# Side-chain replacements in a nanobody against Era

The target is the GTP-binding protein Era from Salipiger.

Target sequence, possibly a single domain: MTMALATMAGAETLYVPTIHALQGDGSYRDSPLKGSEQGVSLGECQSQAKRWKAKNAQAIALAQESLGGARRDAAIEVSCEKL

Starting nanobody, numbered sequentially along the chain: QVQLVETGGGLVQPGGSLRLSCTASGFTFSSYAMNWVRQAPGKGLEWLSGIGAKGLYIYYADSVKGRFTISRDNAKNTLYLQMNSLQPDDTAVYFCAKPKDLLALLLGPSEEDYYWGQGTQVTVSS

Predicted starting complex, target first:
Amino acid sequence: MTMALATMAGAETLYVPTIHALQGDGSYRDSPLKGSEQGVSLGECQSQAKRWKAKNAQAIALAQESLGGARRDAAIEVSCEKL
Amino acid sequence: QVQLVETGGGLVQPGGSLRLSCTASGFTFSSYAMNWVRQAPGKGLEWLSGIGAKGLYIYYADSVKGRFTISRDNAKNTLYLQMNSLQPDDTAVYFCAKPKDLLALLLGPSEEDYYWGQGTQVTVSS
């Protein structure tokens, strides 16, 4: 009872900040941000995603140059994936 | 089959210049970003510069900014590195590198996510 209640009461919905990168064949390849594979709060996930995009703006620009049009706009995303 | 062949290395005096070339085959060169990476004796890989597929976006590491210039000629499937004001610390094997896919560009330097040439030796010495 007590352990089960503590587990349920302490359980939070966890999210993994995840990179989605459009490939040349139209598919996406996905990778969690290193260090957060076990999940974090939604707020921390959104923070990590924002910081990652800012830190990696140069790499994102290089990757996006390989794509054009609407594919470019959707090419690189970081989402918070529920565990 | 992806092939990358670097040329233009050699022995040069401090303050000198060299131009490296990387000839690419086995893929559509104009569709991929390309990178220059070096490895000094006994050291890890240092990512020096990258250039987007169309040559519109360019990146330099602080260690080479202002001295090195990356460029590409998509009609000749060739990547270039113009190296000026060379110093002994620039002594290394220089590689061109092609990302395997777009995610590789986003994950940072990882040998397994890139195709590599054989490298060309640059030695800066009096």
């Amino acid at each position: 009872m007590t352990m089960a209640l503590a587990t349920m009461a302490g359980a939070e919905t966890l999210y993994v900040p995840t990179i989605h990168a459009l490939q040349g064949d139209g598919s996406y390849r996905d990778s969690p941000l290193k260090g957060s594979e076990q999940g974090v709060s939604l707020g921390e996930c959104q923070s990590q995603a924002k910081r990652w995009k800012a830190k990696n703006a140069q790499a994102i620009a290089l990757a996006q140059e390989s794509l054009g049009g609407a594919r470019r706009d959707a090419a690189i995303e970081v989402s918070c994936e529920k565990l | 089959q992806v092939q990358l062949v670097e040329t233009g290395g050699g022995l040069v005096q401090p303050g000198g210049s060299l131009r490296l070339s990387c000839t690419a085959s086995g893929f559509t060169f104009s569709s991929y970003a390309m990178n220059w990476v070096r490895q000094a004796p006994g050291k890890g890989l240092e990512w020096l510069s990258g250039i987007g597929a169309k040559g519109l976006y360019i990146y330099y590491a602080d260690s080479v900014k202002g001295r090195f210039t990356i460029s590409r000629d998509n009609a000749k499937n060739t990547l270039y590195l113009q190296m000026n004001s060379l110093q002994p610390d620039d002594t290394a094997v220089y590689f061109c590198a092609k990302p395997k896919d777009l995610l590789a560009l986003l994950l940072g330097p990882s040998e397994e996510d890139y195709y590599w040439g054989q490298g060309t030796q640059v030695t800066v010495s009096s």

All structures and binding effects here are computed predictions that experiments would have to confirm.

## CDR2 and CDR3 across the target's helices and strands

The first candidate replaces three binder residues: K to N at position 54, D to P at position 101 and L to Y at position 103. It greatly underperforms the starting design in silico. Originally, binder K54 meets target E65, binder D101 forms a salt bridge with target R29, and binder L103 rests on the target's strands at I19, A21, R29 and S31. The candidate cannot be placed reliably on the target, so contacts do not reveal which replacement is responsible. The starting design remains the parent, the best design so far and the basis for the next candidate.

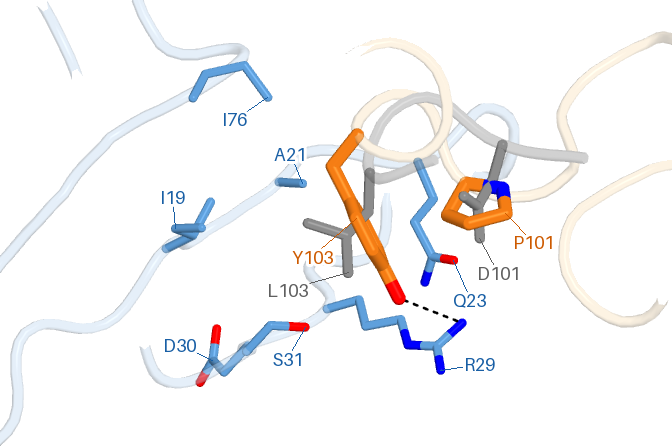
Binder L to Y at position 103 and D to P at position 101 appear near target I19, A21, Q23 and R29, with old side chains gray, new ones orange and target residues blue. The close-ups each come from a single predicted structure, whose polar contacts are dashed; a bond that most other predictions lack is treated as absent in the text.

A to H at position 53, in CDR2, is predicted to be severely damaging. The small binder A53 lies against target S66, and with histidine no dependable bound arrangement emerges. The site may have too little room for the imidazole ring.

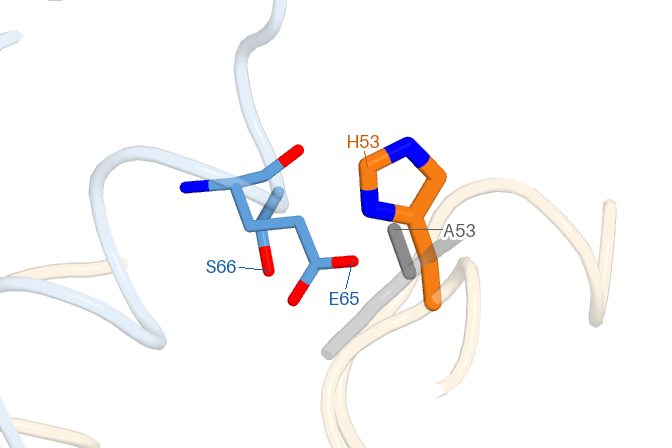
Binder A to H at position 53 is shown beside target E65 and S66.

Combining A to P at position 33, A to P at position 53 and L to F at position 106 outperforms the parent by a wide margin in silico. In CDR1, P33 only grazes target S66, while binder P53 keeps the alanine's contact with S66 and adds target E65. Binder F106 retains the leucine's target partners, W52, A59, I60 and I76, and also reaches N56 and A63. The aromatic ring may fill this mostly hydrophobic patch better, and the prolines may stiffen their loops, but the contributions cannot be separated. All three replacements pass into the new parent.

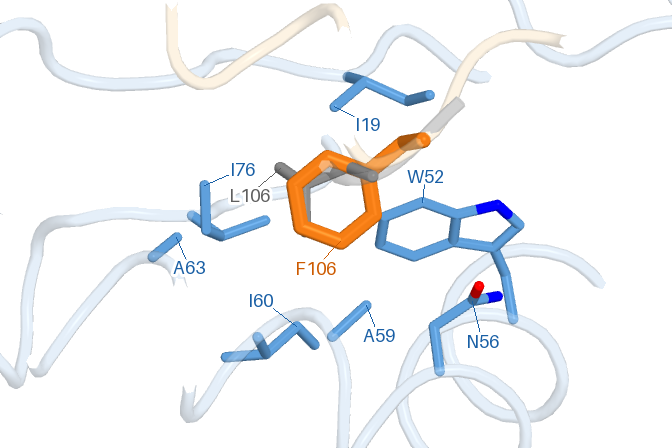
Binder L to F at position 106 is shown among target W52, N56, A59, I60, A63 and I76.

The next candidate carries L to K at position 56, L to Y at position 105 and F to M at position 106, and it underperforms sharply in silico. In the parent, binder L56 lies against target E65, binder L105 against target A63, and binder F106 in the patch around target W52. Disturbing these nonpolar side chains together could weaken predicted binding, although there is no trustworthy model of the new complex to show how.

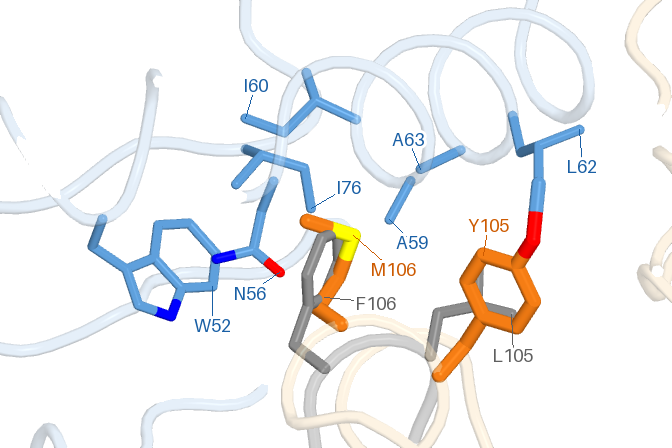
Binder F to M at position 106 and L to Y at position 105 are shown with target W52, I60, L62 and A63.

L to F at position 102 is predicted to be strongly damaging. Binder L102 makes a backbone hydrogen bond to target Q23 and nestles against the target helix at A63, S66 and L67. Phenylalanine keeps the hydrogen bond and the contacts with S66 and L67, but trades A63 for contact with Q23. A flat ring probably matches this surface less well than a branched aliphatic chain, and leucine stays.

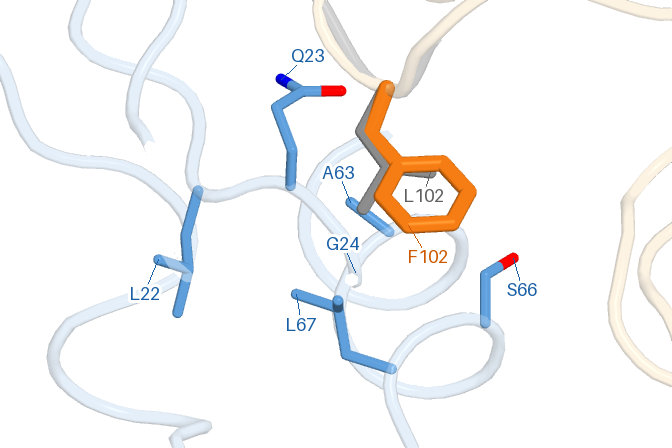
Binder L to F at position 102 is shown with target Q23, A63, S66 and L67.

## Around target L62, S66 and R29

With P to T at position 33, the design underperforms in silico. Binder P33 has only glancing contact with target S66, whereas threonine forms a hydrogen bond to it. The contacts alone do not explain the loss. The new bond may not repay the cost of removing water from the polar groups or of giving up proline's rigidity.

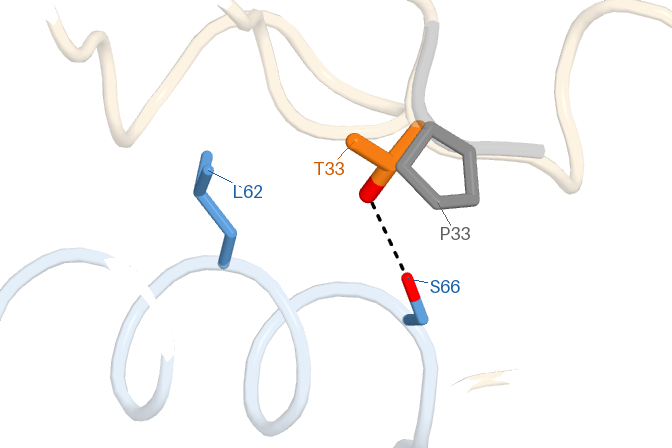
Binder P to T at position 33 is shown near target L62 and S66.

Together, G to I at position 50, D to Y at position 101 and D to P at position 113 are predicted to be highly damaging. Binder I50 makes fuller contact with target L62 than glycine does, and binder Y101 still lies against target Q23 and R29. However, the salt bridges from binder D101 and D113 to R29 disappear, while binder E112 forms one instead. Losing negative charge around this arginine is a plausible cause, though no replacement here is tested alone.

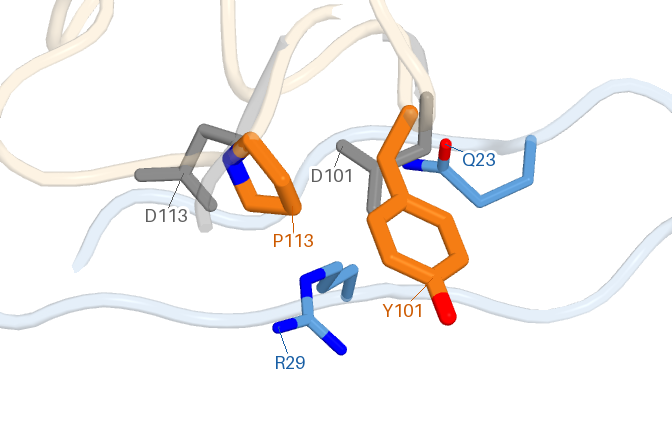
Binder D to Y at position 101 and D to P at position 113 are shown with target Q23 and R29.

## The target's W52 patch and the helix at E65

A candidate with P to Q at position 33, Y to T at position 59 and F to A at position 106 heavily underperforms the parent in silico. Binder residue 33 shifts its contact from target S66 to L62, and binder T59 keeps the tyrosine's contact with target Q58. Binder A106 reaches only target W52, losing the rest of the phenylalanine's patch, and binder L102 loses its backbone hydrogen bond to target Q23. The uncovered hydrophobic surface probably contributes, but the other replacements may matter too.

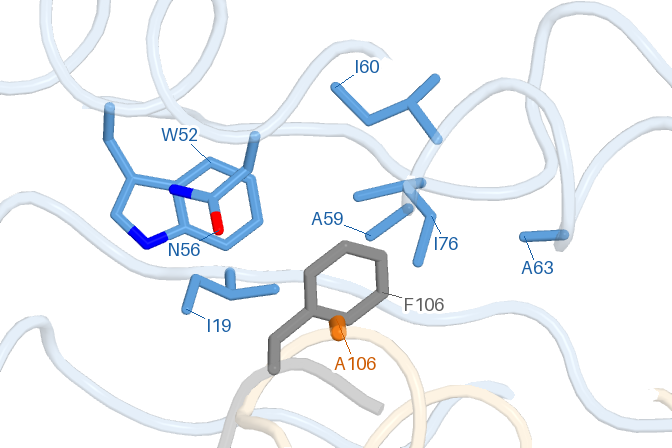
Binder F to A at position 106 is shown among target W52, A59, I60 and I76.

P to H at position 53 is predicted to be very damaging. Like proline, histidine touches target E65 and S66, and it adds a hydrogen bond to the E65 backbone. Meanwhile, binder G55 and Y57 lose their backbone hydrogen bonds to E65. Histidine fares poorly in place of either alanine or proline, which suggests that the loop needs a compact residue here to sit closely around E65.

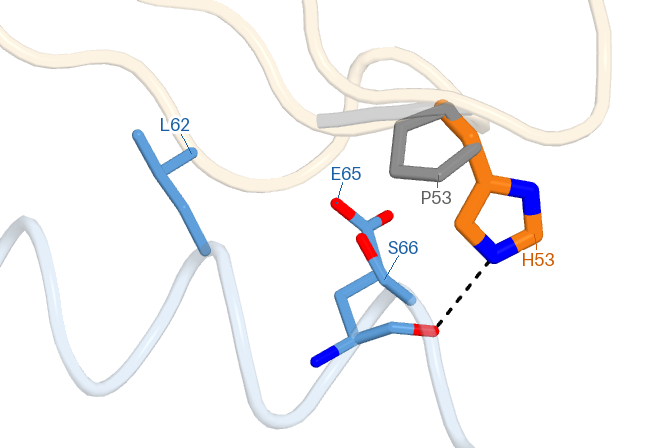
Binder P to H at position 53 is shown beside target L62, E65 and S66.

The combination of K to N at position 54, F to L at position 106 and E to D at position 112 underperforms by a large margin in silico. Binder N54 preserves the backbone hydrogen bond to target E65, and neither acid at position 112 has a persistent target contact. Returning to leucine at position 106 gives up target N56 and A63. Nearby, binder L102 loses contact with target S66, as does binder L103 with target D30.

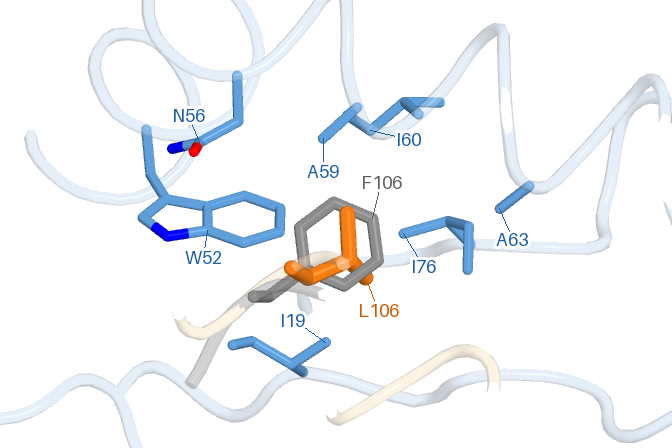
Binder F to L at position 106 is shown with target W52, N56, I60 and A63.

On its own, K to N at position 54 is predicted to be tolerated, performing about as well as the parent, which keeps K54. Either residue bonds to target E65 through the binder backbone, so the side chain appears to matter little. This points to the loss of F106 as the likelier problem in the preceding candidate, although an effect at position 112 is not excluded.

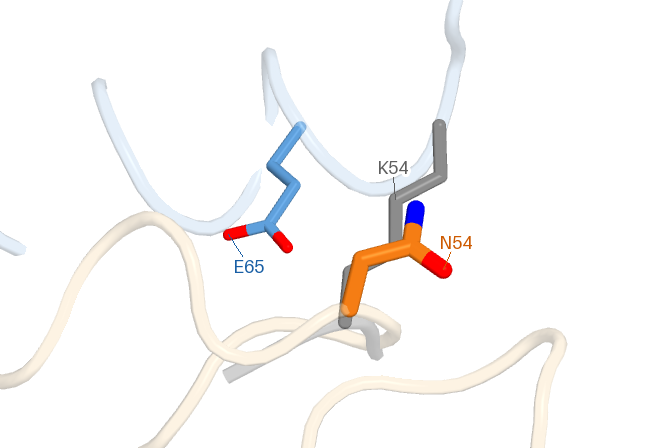
Binder K to N at position 54 is shown next to target E65.

## CDR3 on the target's strands

L to Y at position 56, L to W at position 103 and A to Q at position 104 are jointly predicted to be severely damaging. In the parent, binder L56 contacts target E65, binder L103 covers target I19, A21, R29, D30 and S31, and binder A104 just brushes R29. Each replacement adds bulk, so crowding is possible, but the modelled complex is too uncertain to interpret.

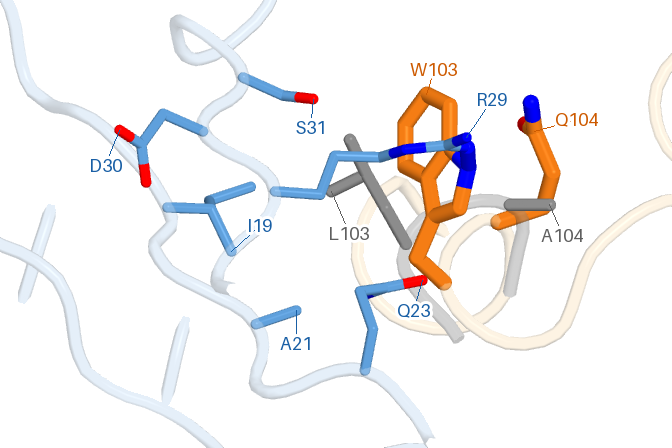
Binder L to W at position 103 and A to Q at position 104 are shown with target I19, A21, R29 and S31.

Tested alone, L to W at position 103 also greatly underperforms in silico. Leucine's seat on the target strands gives way to no reliable placement of the binder. This replacement is therefore enough to disrupt the predicted complex. The site seems too confined for a large aromatic residue, a reading consistent with the earlier candidate containing tyrosine.

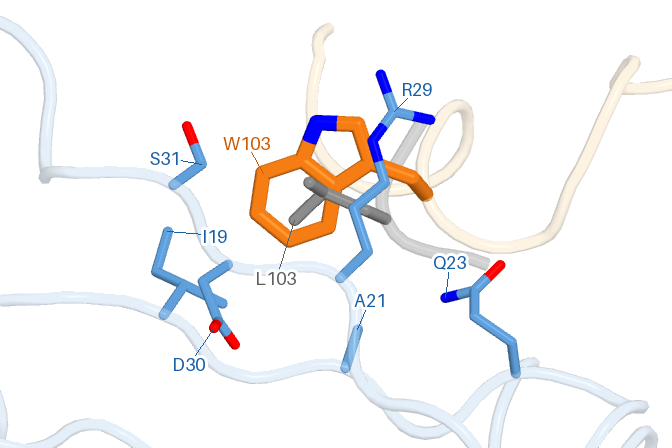
Binder L to W at position 103 is shown against target I19, A21, R29, D30 and S31.

## CDR2 along target A61 to E65

Y to S at position 57 is predicted to be advantageous. Binder Y57 leans on target A61, L62 and E65 and makes a backbone hydrogen bond to E65. Serine keeps that bond and the contacts with A61 and L62, while adding hydrogen bonds to the A61 backbone and to E65. Its short side chain probably holds a hydroxyl where these partners can reach it, whereas tyrosine's projects too far. This candidate becomes the parent.

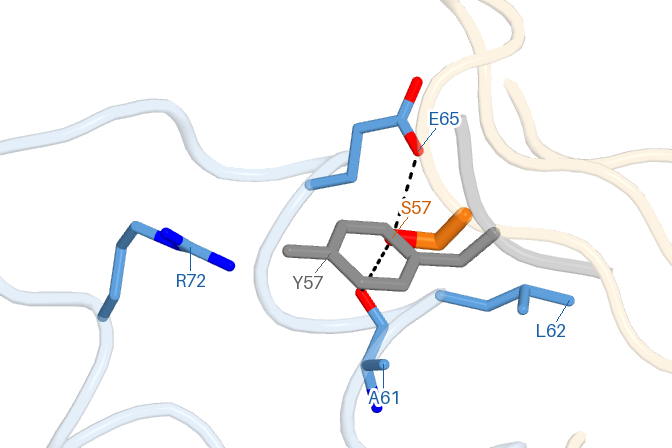
Binder Y to S at position 57 is shown with target A61, L62 and E65.

L to I at position 56 roughly matches the new parent in silico. Both binder residues rest against target E65 and hydrogen-bond to it through the backbone, so the change in branching seems unimportant here. The parent retains L56.

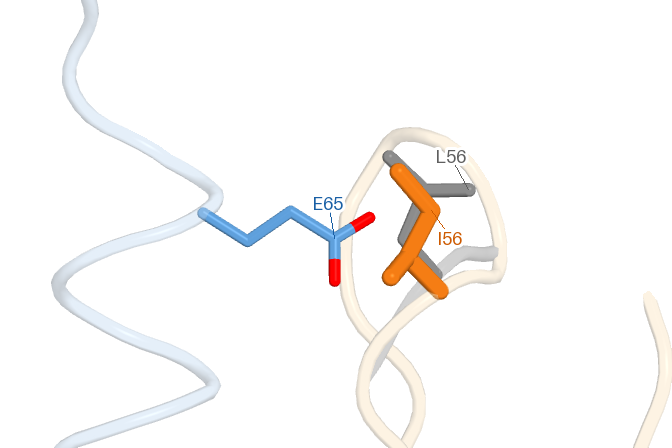
Binder L to I at position 56 is shown beside target E65.

A candidate bearing G to L at position 52, S to K at position 57 and D to Y at position 101 drastically underperforms in silico. It yields no credible bound structure, leaving only the parent's contacts as a guide. Leucine may crowd target L62 and E65, which binder G52 skims. Lysine lacks the hydroxyl of binder S57, and tyrosine cannot reproduce the salt bridge from binder D101 to target R29. Any of these could contribute.

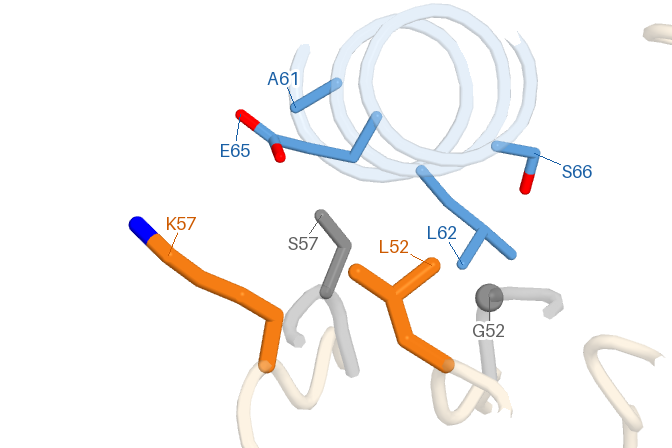
Binder S to K at position 57 and G to L at position 52 are shown with target A61, L62, E65 and S66.

## The strand surface at target I19

L to I at position 103 is predicted to be damaging, though less so than tryptophan. Isoleucine keeps the leucine's contacts with target A21, R29 and S31 and gains D30, but no longer reaches I19. Branching closer to the backbone may cost it that hydrophobic contact. The parent keeps L103.

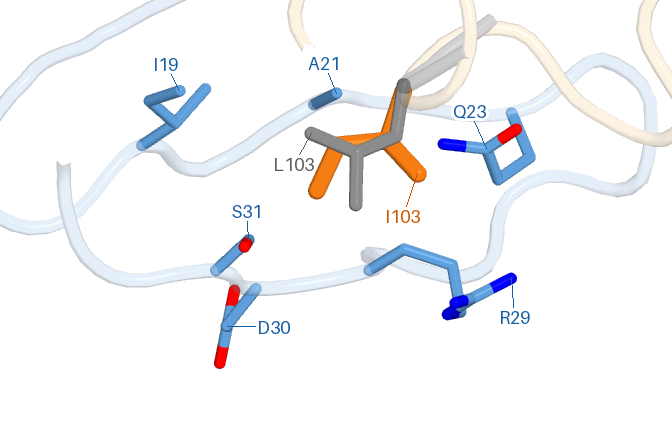
Binder L to I at position 103 is shown with target I19, A21, R29, D30 and S31.

## The interface as a whole

The best design carries A to P at position 33, A to P at position 53, Y to S at position 57 and L to F at position 106. It far outperforms the starting nanobody in silico, and its interface is predicted with moderate confidence.

Best design: QVQLVETGGGLVQPGGSLRLSCTASGFTFSSYPMNWVRQAPGKGLEWLSGIGPKGLSIYYADSVKGRFTISRDNAKNTLYLQMNSLQPDDTAVYFCAKPKDLLALFLGPSEEDYYWGQGTQVTVSS

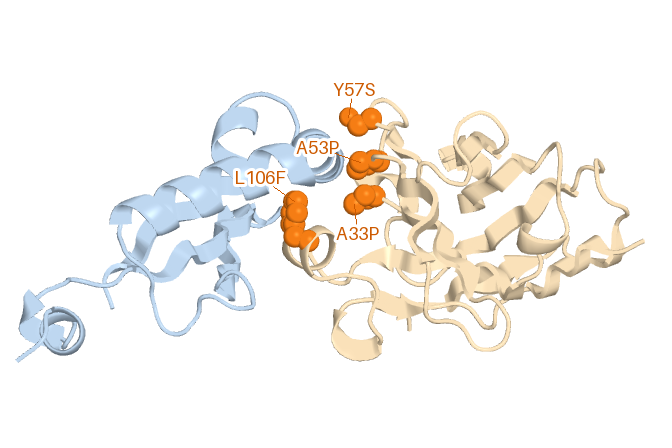
The whole complex is shown with the target pale blue, the binder pale orange and the side chains that differ from the start as orange spheres.

The predictions favor a binder that pairs hydrophobic contacts from CDR3 with hydrogen bonds from CDR2. In CDR3, they favor leucine at position 102 against target A63, S66 and L67, and leucine at position 103 against target I19 and A21. Phenylalanine at position 106 in the target's W52 patch and aspartates at positions 101 and 113 near target R29 also appear preferred, although that evidence comes from combined replacements.

In CDR2, the predictions favor a compact residue such as proline at position 53 and a small hydroxyl-bearing serine at position 57, with the loop's backbone hydrogen bonds to target E65 intact. Position 54 tolerates asparagine and position 56 isoleucine, while in CDR1 proline is preferred to threonine at position 33. The results argue against histidine at position 53, aromatic residues at positions 102 and 103, and isoleucine at position 103. Less directly, they also argue against shrinking residue 106 or removing the binder's acids around target R29.